# Shaping a Minibinder for the GlcG Protein

The target is the GlcG protein from Gammaproteobacteria: MNKTHVQVSLTLDAALVIAQAAISKGNELGVKLNAVVVDSAGNRLVSLREPGAAMPAMDFAEKKAYTAANFKIPTEKWSAVLEGQTVLANGLAQHEKVALFGGGLPVLSEGVVVGAIGVSGGKVAEDIQCAEAGIEALNALA

The starting design is a 66-residue minibinder: SSSSEEDEELLRRYDEFAKRLAKVSLEDEIKEEGKEDMTEEEKERQYQYYLKNLRITVRELYGVPQ

The two are predicted to dock like this:
């Protein structure tokens, strides 16, 4: 039997690229944001706050990243996934590490979720746009 | 009737939830990563990747104390 396994996860350098690009996109949009990038298990690698961004939004950025990494879907998809599923939705909403609204995106490499980004501090659409910008910046680096 | 029957139904609901998540994960990968040309065999492999991981995650959140 194999006693160990290999888990592919983001490096710190990759996480920094993602988080910085998300913050930079927020500045282009005129929104001061929090960005958190986590590894494939949902452990924090990078947490960046643009000065002026609200501290409670940092908590949501981490929850969005954790949720996206572990559930492997963009957090904006939860309304569709949980449609008609009141018992499951209530159980998830009580989890202290979970956020069920947009701004969390899984990061894929070679068809594997290797981590996630969570963005908070703007409108949900802005949070998503900035999270997308972070992933695009990483993907632009060969 | 019995808590055993209620437990079995709850576990079945958790497994259906994991399957639903896996389907959404695959659909989102195809759409957002531009992978509309995946073969049925490739889709099945990716679905099983998502399902295996999501069964563990859902079980940890609902079926096993944290």
């Amino acid at each position: 039997m194999n006693k160990t396994h290999v888990q592919v996860s983001l490096t710190l350098d990759a996480a920094l690229v993602i988080a910085q690009a998300a913050i930079s996109k927020g500045n282009e949009l005129g929104v001061k944001l929090n960005a958190v990038v986590v590894d494939s298990a949902g452990n924090r690698l990078v947490s960046l706050r643009e000065p002026g961004a609200a501290m409670p939004a940092m908590d949501f950025a981490e929850k969005k990243a954790y949720t996206a990494a572990n559930f492997k879907i963009p957090t904006e998809k939860w309304s569709a996934v949980l449609e008609g599923q009141t018992v499951l939705a209530n159980g998830l909403a009580q989890h202290e590490k979970v956020a069920l609204f947009g701004g969390g995106l899984p990061v894929l490499s070679e068809g594997v979720v290797v981590g996630a980004i969570g963005v908070s501090g703007g409108k949900v659409a802005e949070d998503i746009q900035c999270a997308e910008a972070g992933i695009e910046a990483l993907n632009a680096l060969a | 009737s019995s808590s055993s029957e209620e437990d079995e139904e709850l576990l079945r609901r958790y497994d259906e939830f994991a399957k639903r998540l896996a389907k959404v994960s695959l659909e989102d990968e195809i759409k957002e990563e531009g992978k509309e040309d995946m073969t049925e065999e490739e889709k099945e492999r990716q679905y099983q990747y998502y399902l295996k991981n999501l069964r563990i995650t859902v079980r940890e959140l609902y079926g096993v104390p944290q």

The site on the target includes helices bearing aromatic and aliphatic side chains, among them Tyr66, Phe71, Trp78, Val81 and Leu88. It also takes in the Lys72 to Pro74 loop and a stretch of strand and loop from Leu105 to Val112. The binder has two helices and begins with no reliable placement on the target.

Every structure and outcome here is computed, with effects judged by comparing predicted interfaces rather than by measurement. Each candidate is made from, and compared with, the best design so far, called the baseline.

## 1. Y49T

What happens to binding if we go with Y49T? It is predicted to get weaker. The change swaps a large aromatic side chain in the binder's second helix for a small, branched one. Neither version docks reliably, so contacts cannot explain the decline, and the starting design remains the baseline.

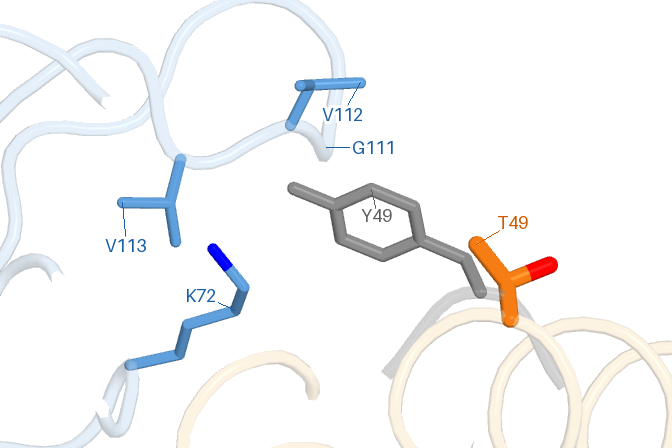
Y49T is shown with target Lys72, Gly111, Val112 and Val113, with the old side chain gray, the new one orange and target residues blue. These views use one predicted model apiece and draw its polar contacts as dashes; the text counts only contacts that most of the models share.

## 2. K35E and Y50S

Would the K35E and Y50S variant hurt the binder's grip on the target? Yes, it is expected to weaken binding. One change reverses a charge in the binder's loop, and the other removes a ring from its second helix. Placement is still uncertain, leaving the cause open, and neither is kept.

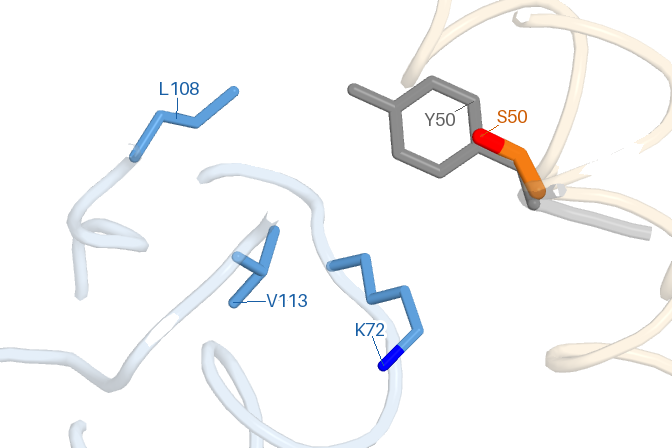
Y50S is shown with target Lys72, Leu108 and Val113.

## 3. R20K and L61H

Might the R20K and L61H variant be expected to bind more poorly? No; it is predicted to bind far better, and it now docks in a defined position.

On the first helix, Lys20 rests against target Val81 and hydrogen-bonds to its backbone. On the second, His61 sits among target Tyr66, Phe71 and His95, with a hydrogen bond to Tyr66. A flat ring plausibly suits this aromatic cluster better than leucine does, though the credit cannot be divided between the changes. Both enter the baseline.

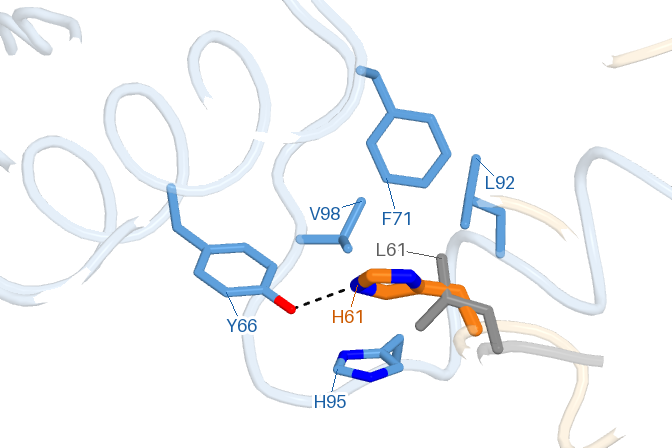
L61H is shown with target Tyr66, Phe71 and His95.

## 4. E8Q and Y49V

Could E8Q with Y49V weaken the interaction? Yes, the predicted loss is large. Binder Glu8 has no lasting contact, whereas Tyr49 lies against target Val112 and hydrogen-bonds to the Val113 backbone. The candidate loses its defined placement. Valine's short reach and missing hydroxyl are the likelier cause, although E8Q may contribute.

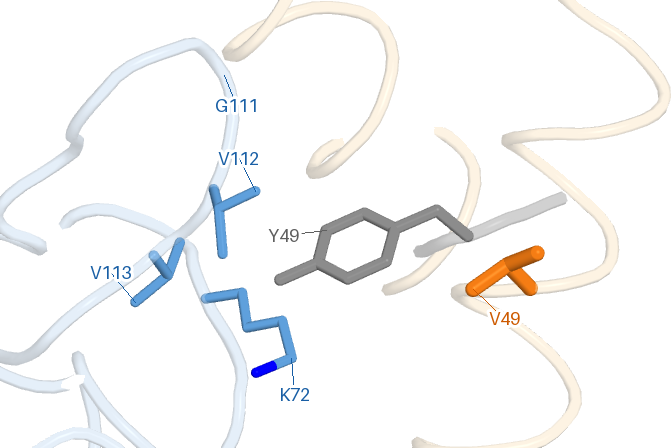
Y49V is shown with target Lys72, Val112 and Val113.

## 5. E33P

Is E33P likely to be harmful to binding? Yes, it is predicted to be very harmful. Binder Glu33 only grazes target Leu108, yet the candidate no longer docks reliably. Proline lacks the backbone hydrogen that helical bonding needs, so it may distort the end of the first helix.

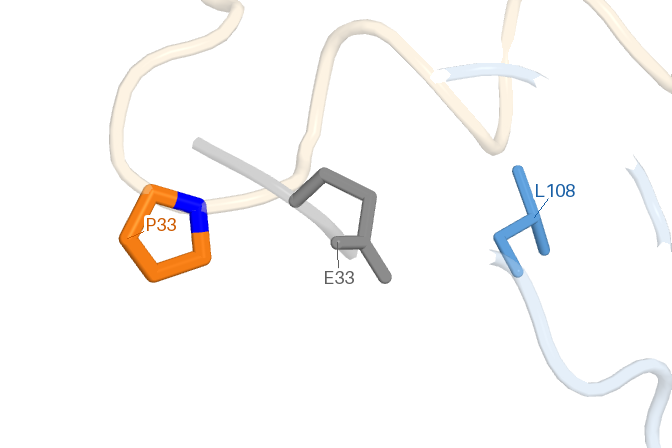
E33P is overlaid on the baseline's pose, with target Leu108.

## 6. K20T

Does K20T improve binding, or is it a liability? It is a serious liability in the prediction. Binder Lys20 touches target Val81 and bonds to its backbone, while the threonine version finds no settled position. Threonine is probably too short to do the same job, and it is less comfortable in a helix.

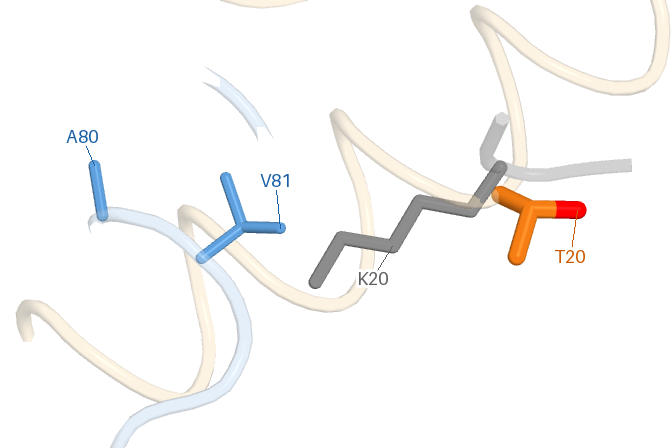
K20T is shown with target Ala80 and Val81.

## 7. L21V

What happens to binding with L21V? Nothing really; predicted binding is roughly unchanged. Binder Leu21 meets target Phe71, Trp78 and Val81, while valine meets Ile73 instead. The new hydrophobic contact may offset those lost. The baseline keeps leucine.

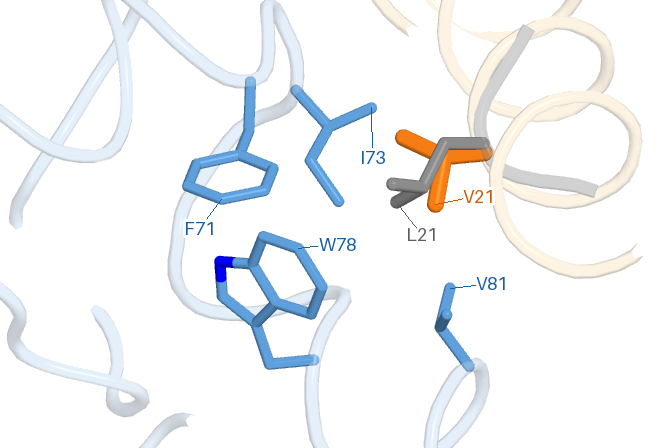
L21V is shown with target Phe71, Ile73, Trp78 and Val81.

## 8. Y14F and K20W

Would Y14F with K20W hurt the binder's grip? Yes, modelled binding is much weaker, with no dependable docking. Binder Tyr14, which leans on target Leu88, loses only its hydroxyl. Replacing the flexible Lys20 with a bulky ring beside target Val81 looks more disruptive, but the pairing leaves that unproven.

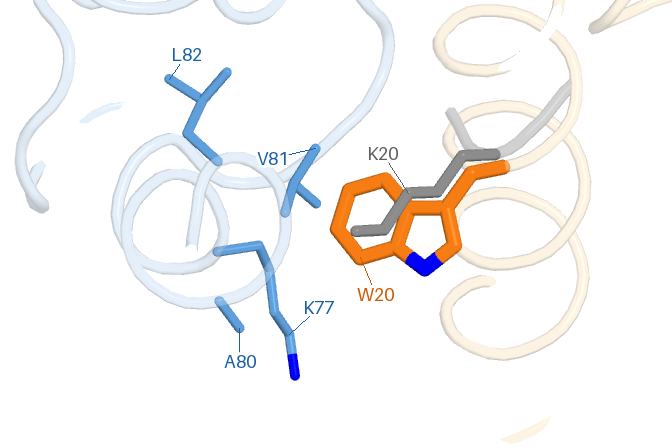
K20W is overlaid on the baseline's pose, with target Lys77, Ala80, Val81 and Leu82.

## 9. S25A and E32Q

Might the S25A and E32Q variant bind more poorly? Yes, far poorer binding is expected. Binder Ser25 hydrogen-bonds to the backbone of target Lys72, while Glu32 has no consistent partner. Alanine lacks serine's hydroxyl, which may be why the candidate cannot be placed reliably, though E32Q is not ruled out.

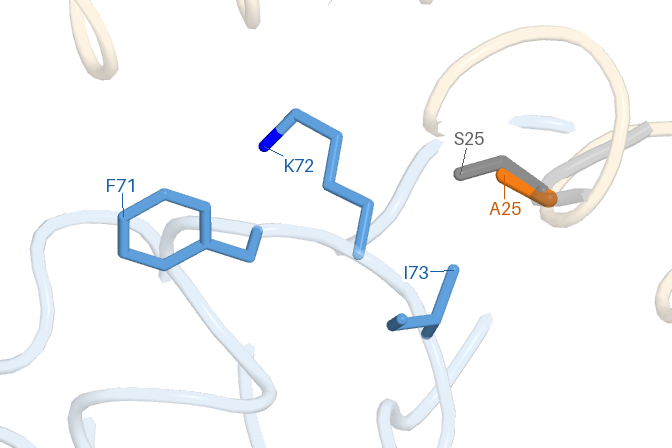
S25A is overlaid on the baseline's pose, with target Phe71, Lys72 and Ile73.

## 10. R13E and Q46M

Could R13E with Q46M weaken the interaction? Yes, it is predicted to weaken it greatly. Binder Arg13 brushes target Val87, and binder Gln46 hydrogen-bonds to the backbone of target Gly111. Docking becomes uncertain, perhaps through the charge reversal, methionine's inability to donate a side-chain hydrogen bond, or both.

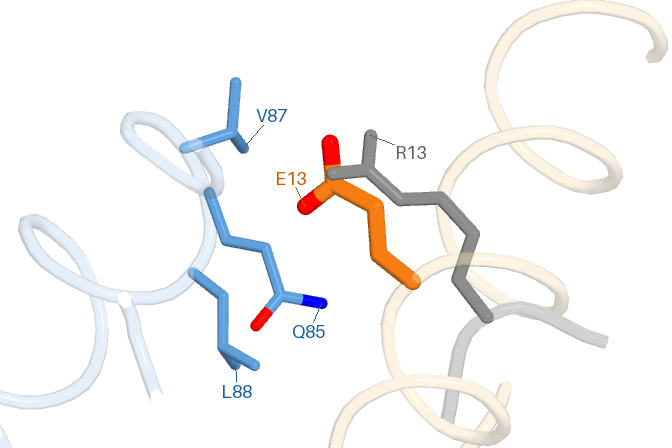
R13E is shown with target Gln85, Val87 and Leu88.

## 11. K20A and Q46E

Is K20A with Q46E likely to be harmful? Yes, computed binding falls sharply, and no clear placement remains. Binder Lys20 and Gln46 bond to the target backbone at Val81 and Gly111, respectively. Neither alanine nor charged glutamate offers a side-chain donor, so both links are probably lost.

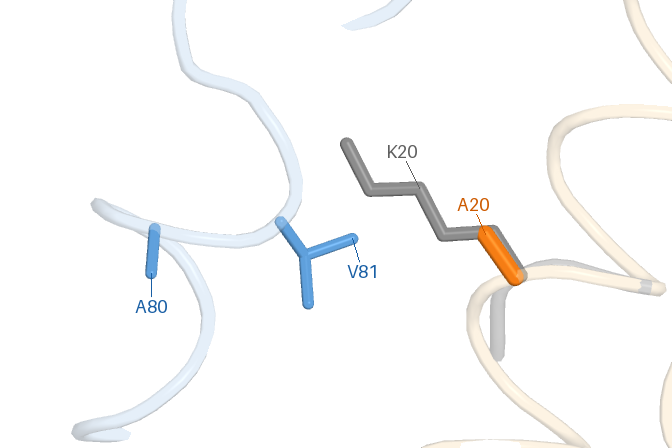
K20A is overlaid on the baseline's pose, with target Ala80 and Val81.

## 12. V24K

Does V24K improve binding, or is it a liability? It is a major predicted liability. Binder Val24 nestles among target Ile73, Lys77 and Val81, and the lysine version has no settled fit. A long, positive side chain likely suits neither the hydrophobic surface nor the neighboring target lysine.

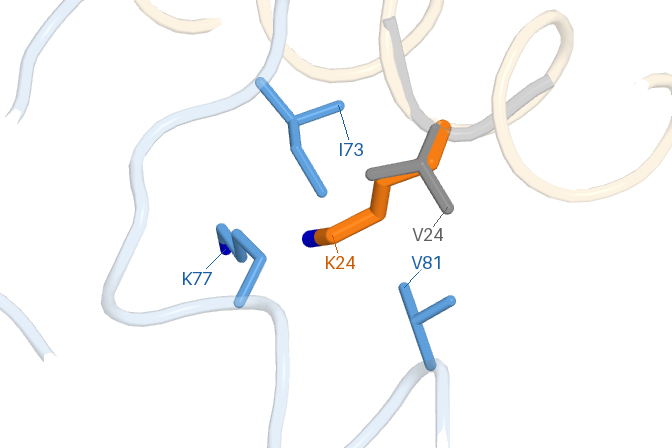
V24K is overlaid on the baseline's pose, with target Ile73, Lys77 and Val81.

## 13. F17L

What happens to binding if we go with F17L? It improves greatly in the prediction, and Leu17 joins the baseline.

On the binder's first helix, Phe17 presses against target Trp78, Val81, Leu82 and Leu88, whereas leucine only skims Val81 and Leu82. Binder Val24 also loses contact with target Val81, and binder Thr57 loses its hydrogen bond to the target's Asn70 backbone. These losses do not explain the gain, though the rigid ring may have been crowding the interface.

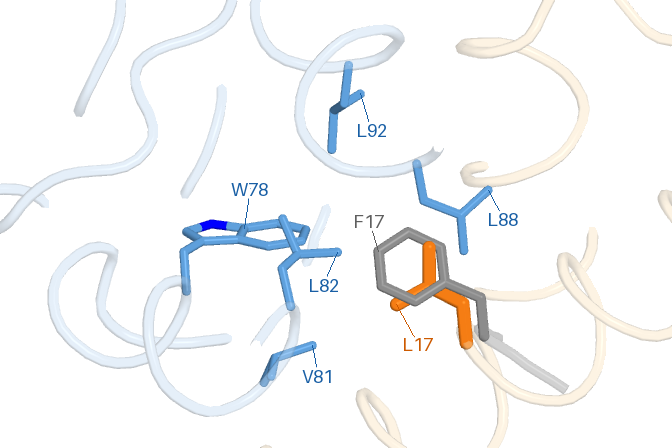
F17L is shown with target Trp78, Val81, Leu82 and Leu88.

## 14. Q46R and Y62F

Would Q46R with Y62F hurt the binder's grip? No, binding is expected to hold steady. Arginine preserves the hydrogen bond to the target's Gly111 backbone. Binder Phe62 still covers target Leu88, Gly91 and Leu92 but gives up tyrosine's bond to the Leu88 backbone, and binder Asn53 loses touch with target Lys72. The ring at position 62 seems to matter more than its hydroxyl. Neither change is kept.

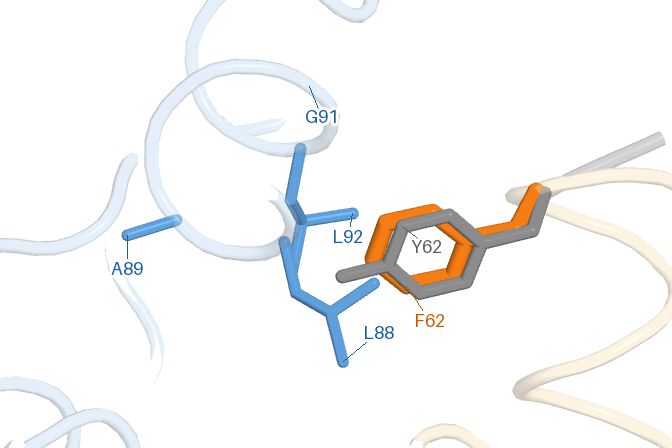
Y62F is shown with target Leu88, Gly91 and Leu92.

## 15. R13L and H61F

Might the R13L and H61F variant bind more poorly? No; predicted binding is similar. Either side chain at binder position 13 contacts target Leu88. Phe61 loses histidine's hydrogen bond to target Tyr66 but keeps its aromatic neighbors and adds Asn70, Leu92 and Val98, while binder Leu21 gains target Phe71. Broader packing may make up for the missing bond. The baseline stays as it is.

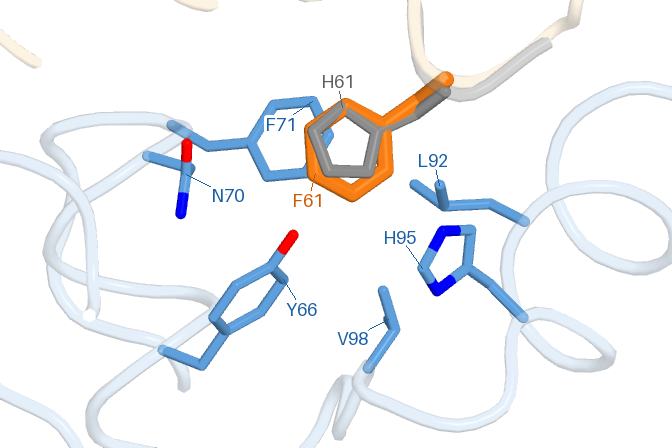
H61F is shown with target Tyr66, Phe71, Leu92 and His95.

## 16. D28Y and E32M

Could D28Y with E32M weaken the interaction? Unlikely; the pair is predicted to strengthen it. Binder Asp28 contacts only target Pro74, while tyrosine also reaches Pro106 and Leu108 and hydrogen-bonds to the Pro106 backbone. Further along the first helix, Met32 lightly touches target Leu108 and Ile135, where glutamate has no regular contact.

This nonpolar patch plausibly prefers the new side chains to acidic ones. Their separate shares are unknown, and both enter the baseline.

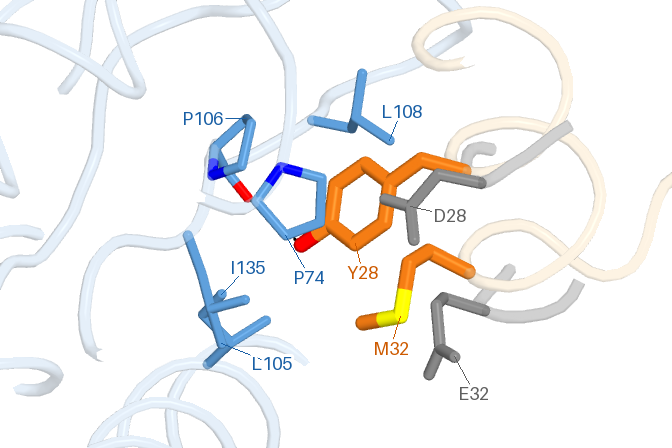
D28Y and E32M are shown with target Pro74, Pro106, Leu108 and Ile135.

## 17. R13M and S25Q

Is R13M with S25Q likely to be harmful? Yes, much weaker binding is predicted. Binder Met13 lies against target Val87 and Leu88, replacing arginine's glancing contacts. Gln25 still touches target Lys72 but loses serine's bond to its backbone.

Binder His61 gains target Leu92, but binder Leu17 and Leu21 part from target Leu82 and Val81, respectively, and Gln46 loses its bond to target Gly111. The longer glutamine may push the binder out of register, although Met13 could share the blame.

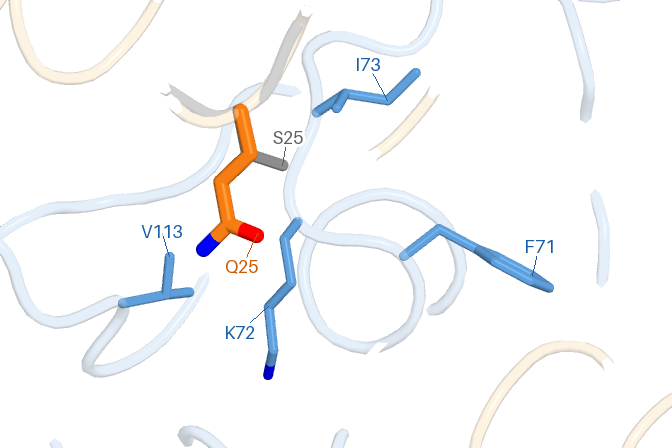
S25Q is shown with target Phe71, Lys72, Ile73 and Val113.

## 18. Y28R and T57G

Does Y28R with T57G improve binding, or is it a liability? It is a large predicted liability, leaving no reliable placement. Arginine puts a charge where binder Tyr28 covers target Pro74, Pro106 and Leu108. Glycine removes the side chain that meets target Asn70 and Phe71, and may loosen the second helix. Either could account for the loss, and neither is kept.

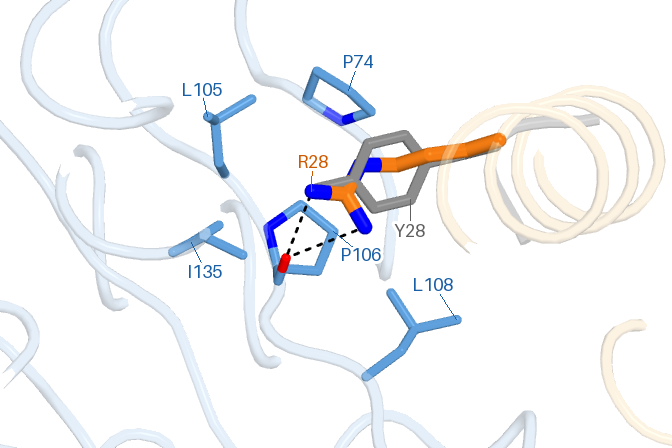
Y28R is shown with target Pro74, Pro106 and Leu108.

## What this target wants from a binder

The best design is candidate 16, which carries F17L, R20K, D28Y, E32M and L61H. It has a confidently modelled interface and is predicted to bind far better than the start.

Its sequence is: SSSSEEDEELLRRYDELAKKLAKVSLEYEIKMEGKEDMTEEEKERQYQYYLKNLRITVREHYGVPQ

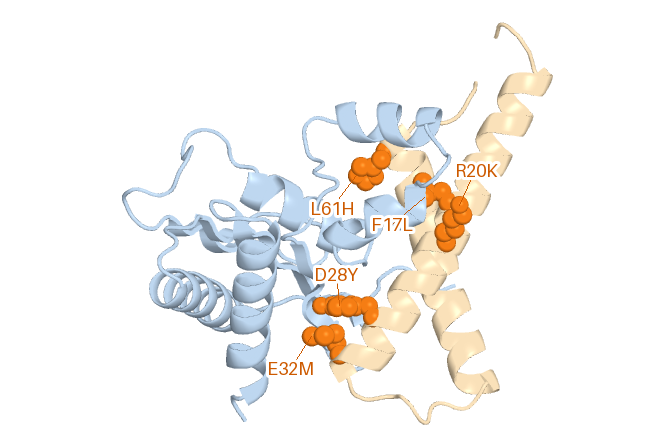
The final complex shows the target in pale blue and the binder in pale orange, with side chains that differ from the start as orange spheres.

On the binder's first helix, the predictions favor moderately sized hydrophobic residues facing target Ile73, Trp78, Val81, Leu82 and Leu88: leucine at 17, leucine or valine at 21, and valine at 24. Tyr14 and Lys20 border this patch. Small, polar Ser25 bonds to the target's Lys72 backbone, while Tyr28 and Met32 are favored as a pair near target Pro106 and Leu108. Glu33 bonds to the target backbone at Glu110 and Gly111.

On the second helix, they favor a hydrogen-bond donor at 46, glutamine or arginine, for target Gly111. Rings suit the far end: histidine or phenylalanine at 61 beside target Tyr66 and Phe71, and tyrosine or phenylalanine at 62 over target Leu88 and Leu92.

The predictions disfavor phenylalanine at 17, threonine at 20 or 49, lysine at 24 and proline at 33. Less certainly, because those changes come in pairs, they also argue against replacing Ser25, putting a charge at 28, or shrinking Tyr50 or Thr57.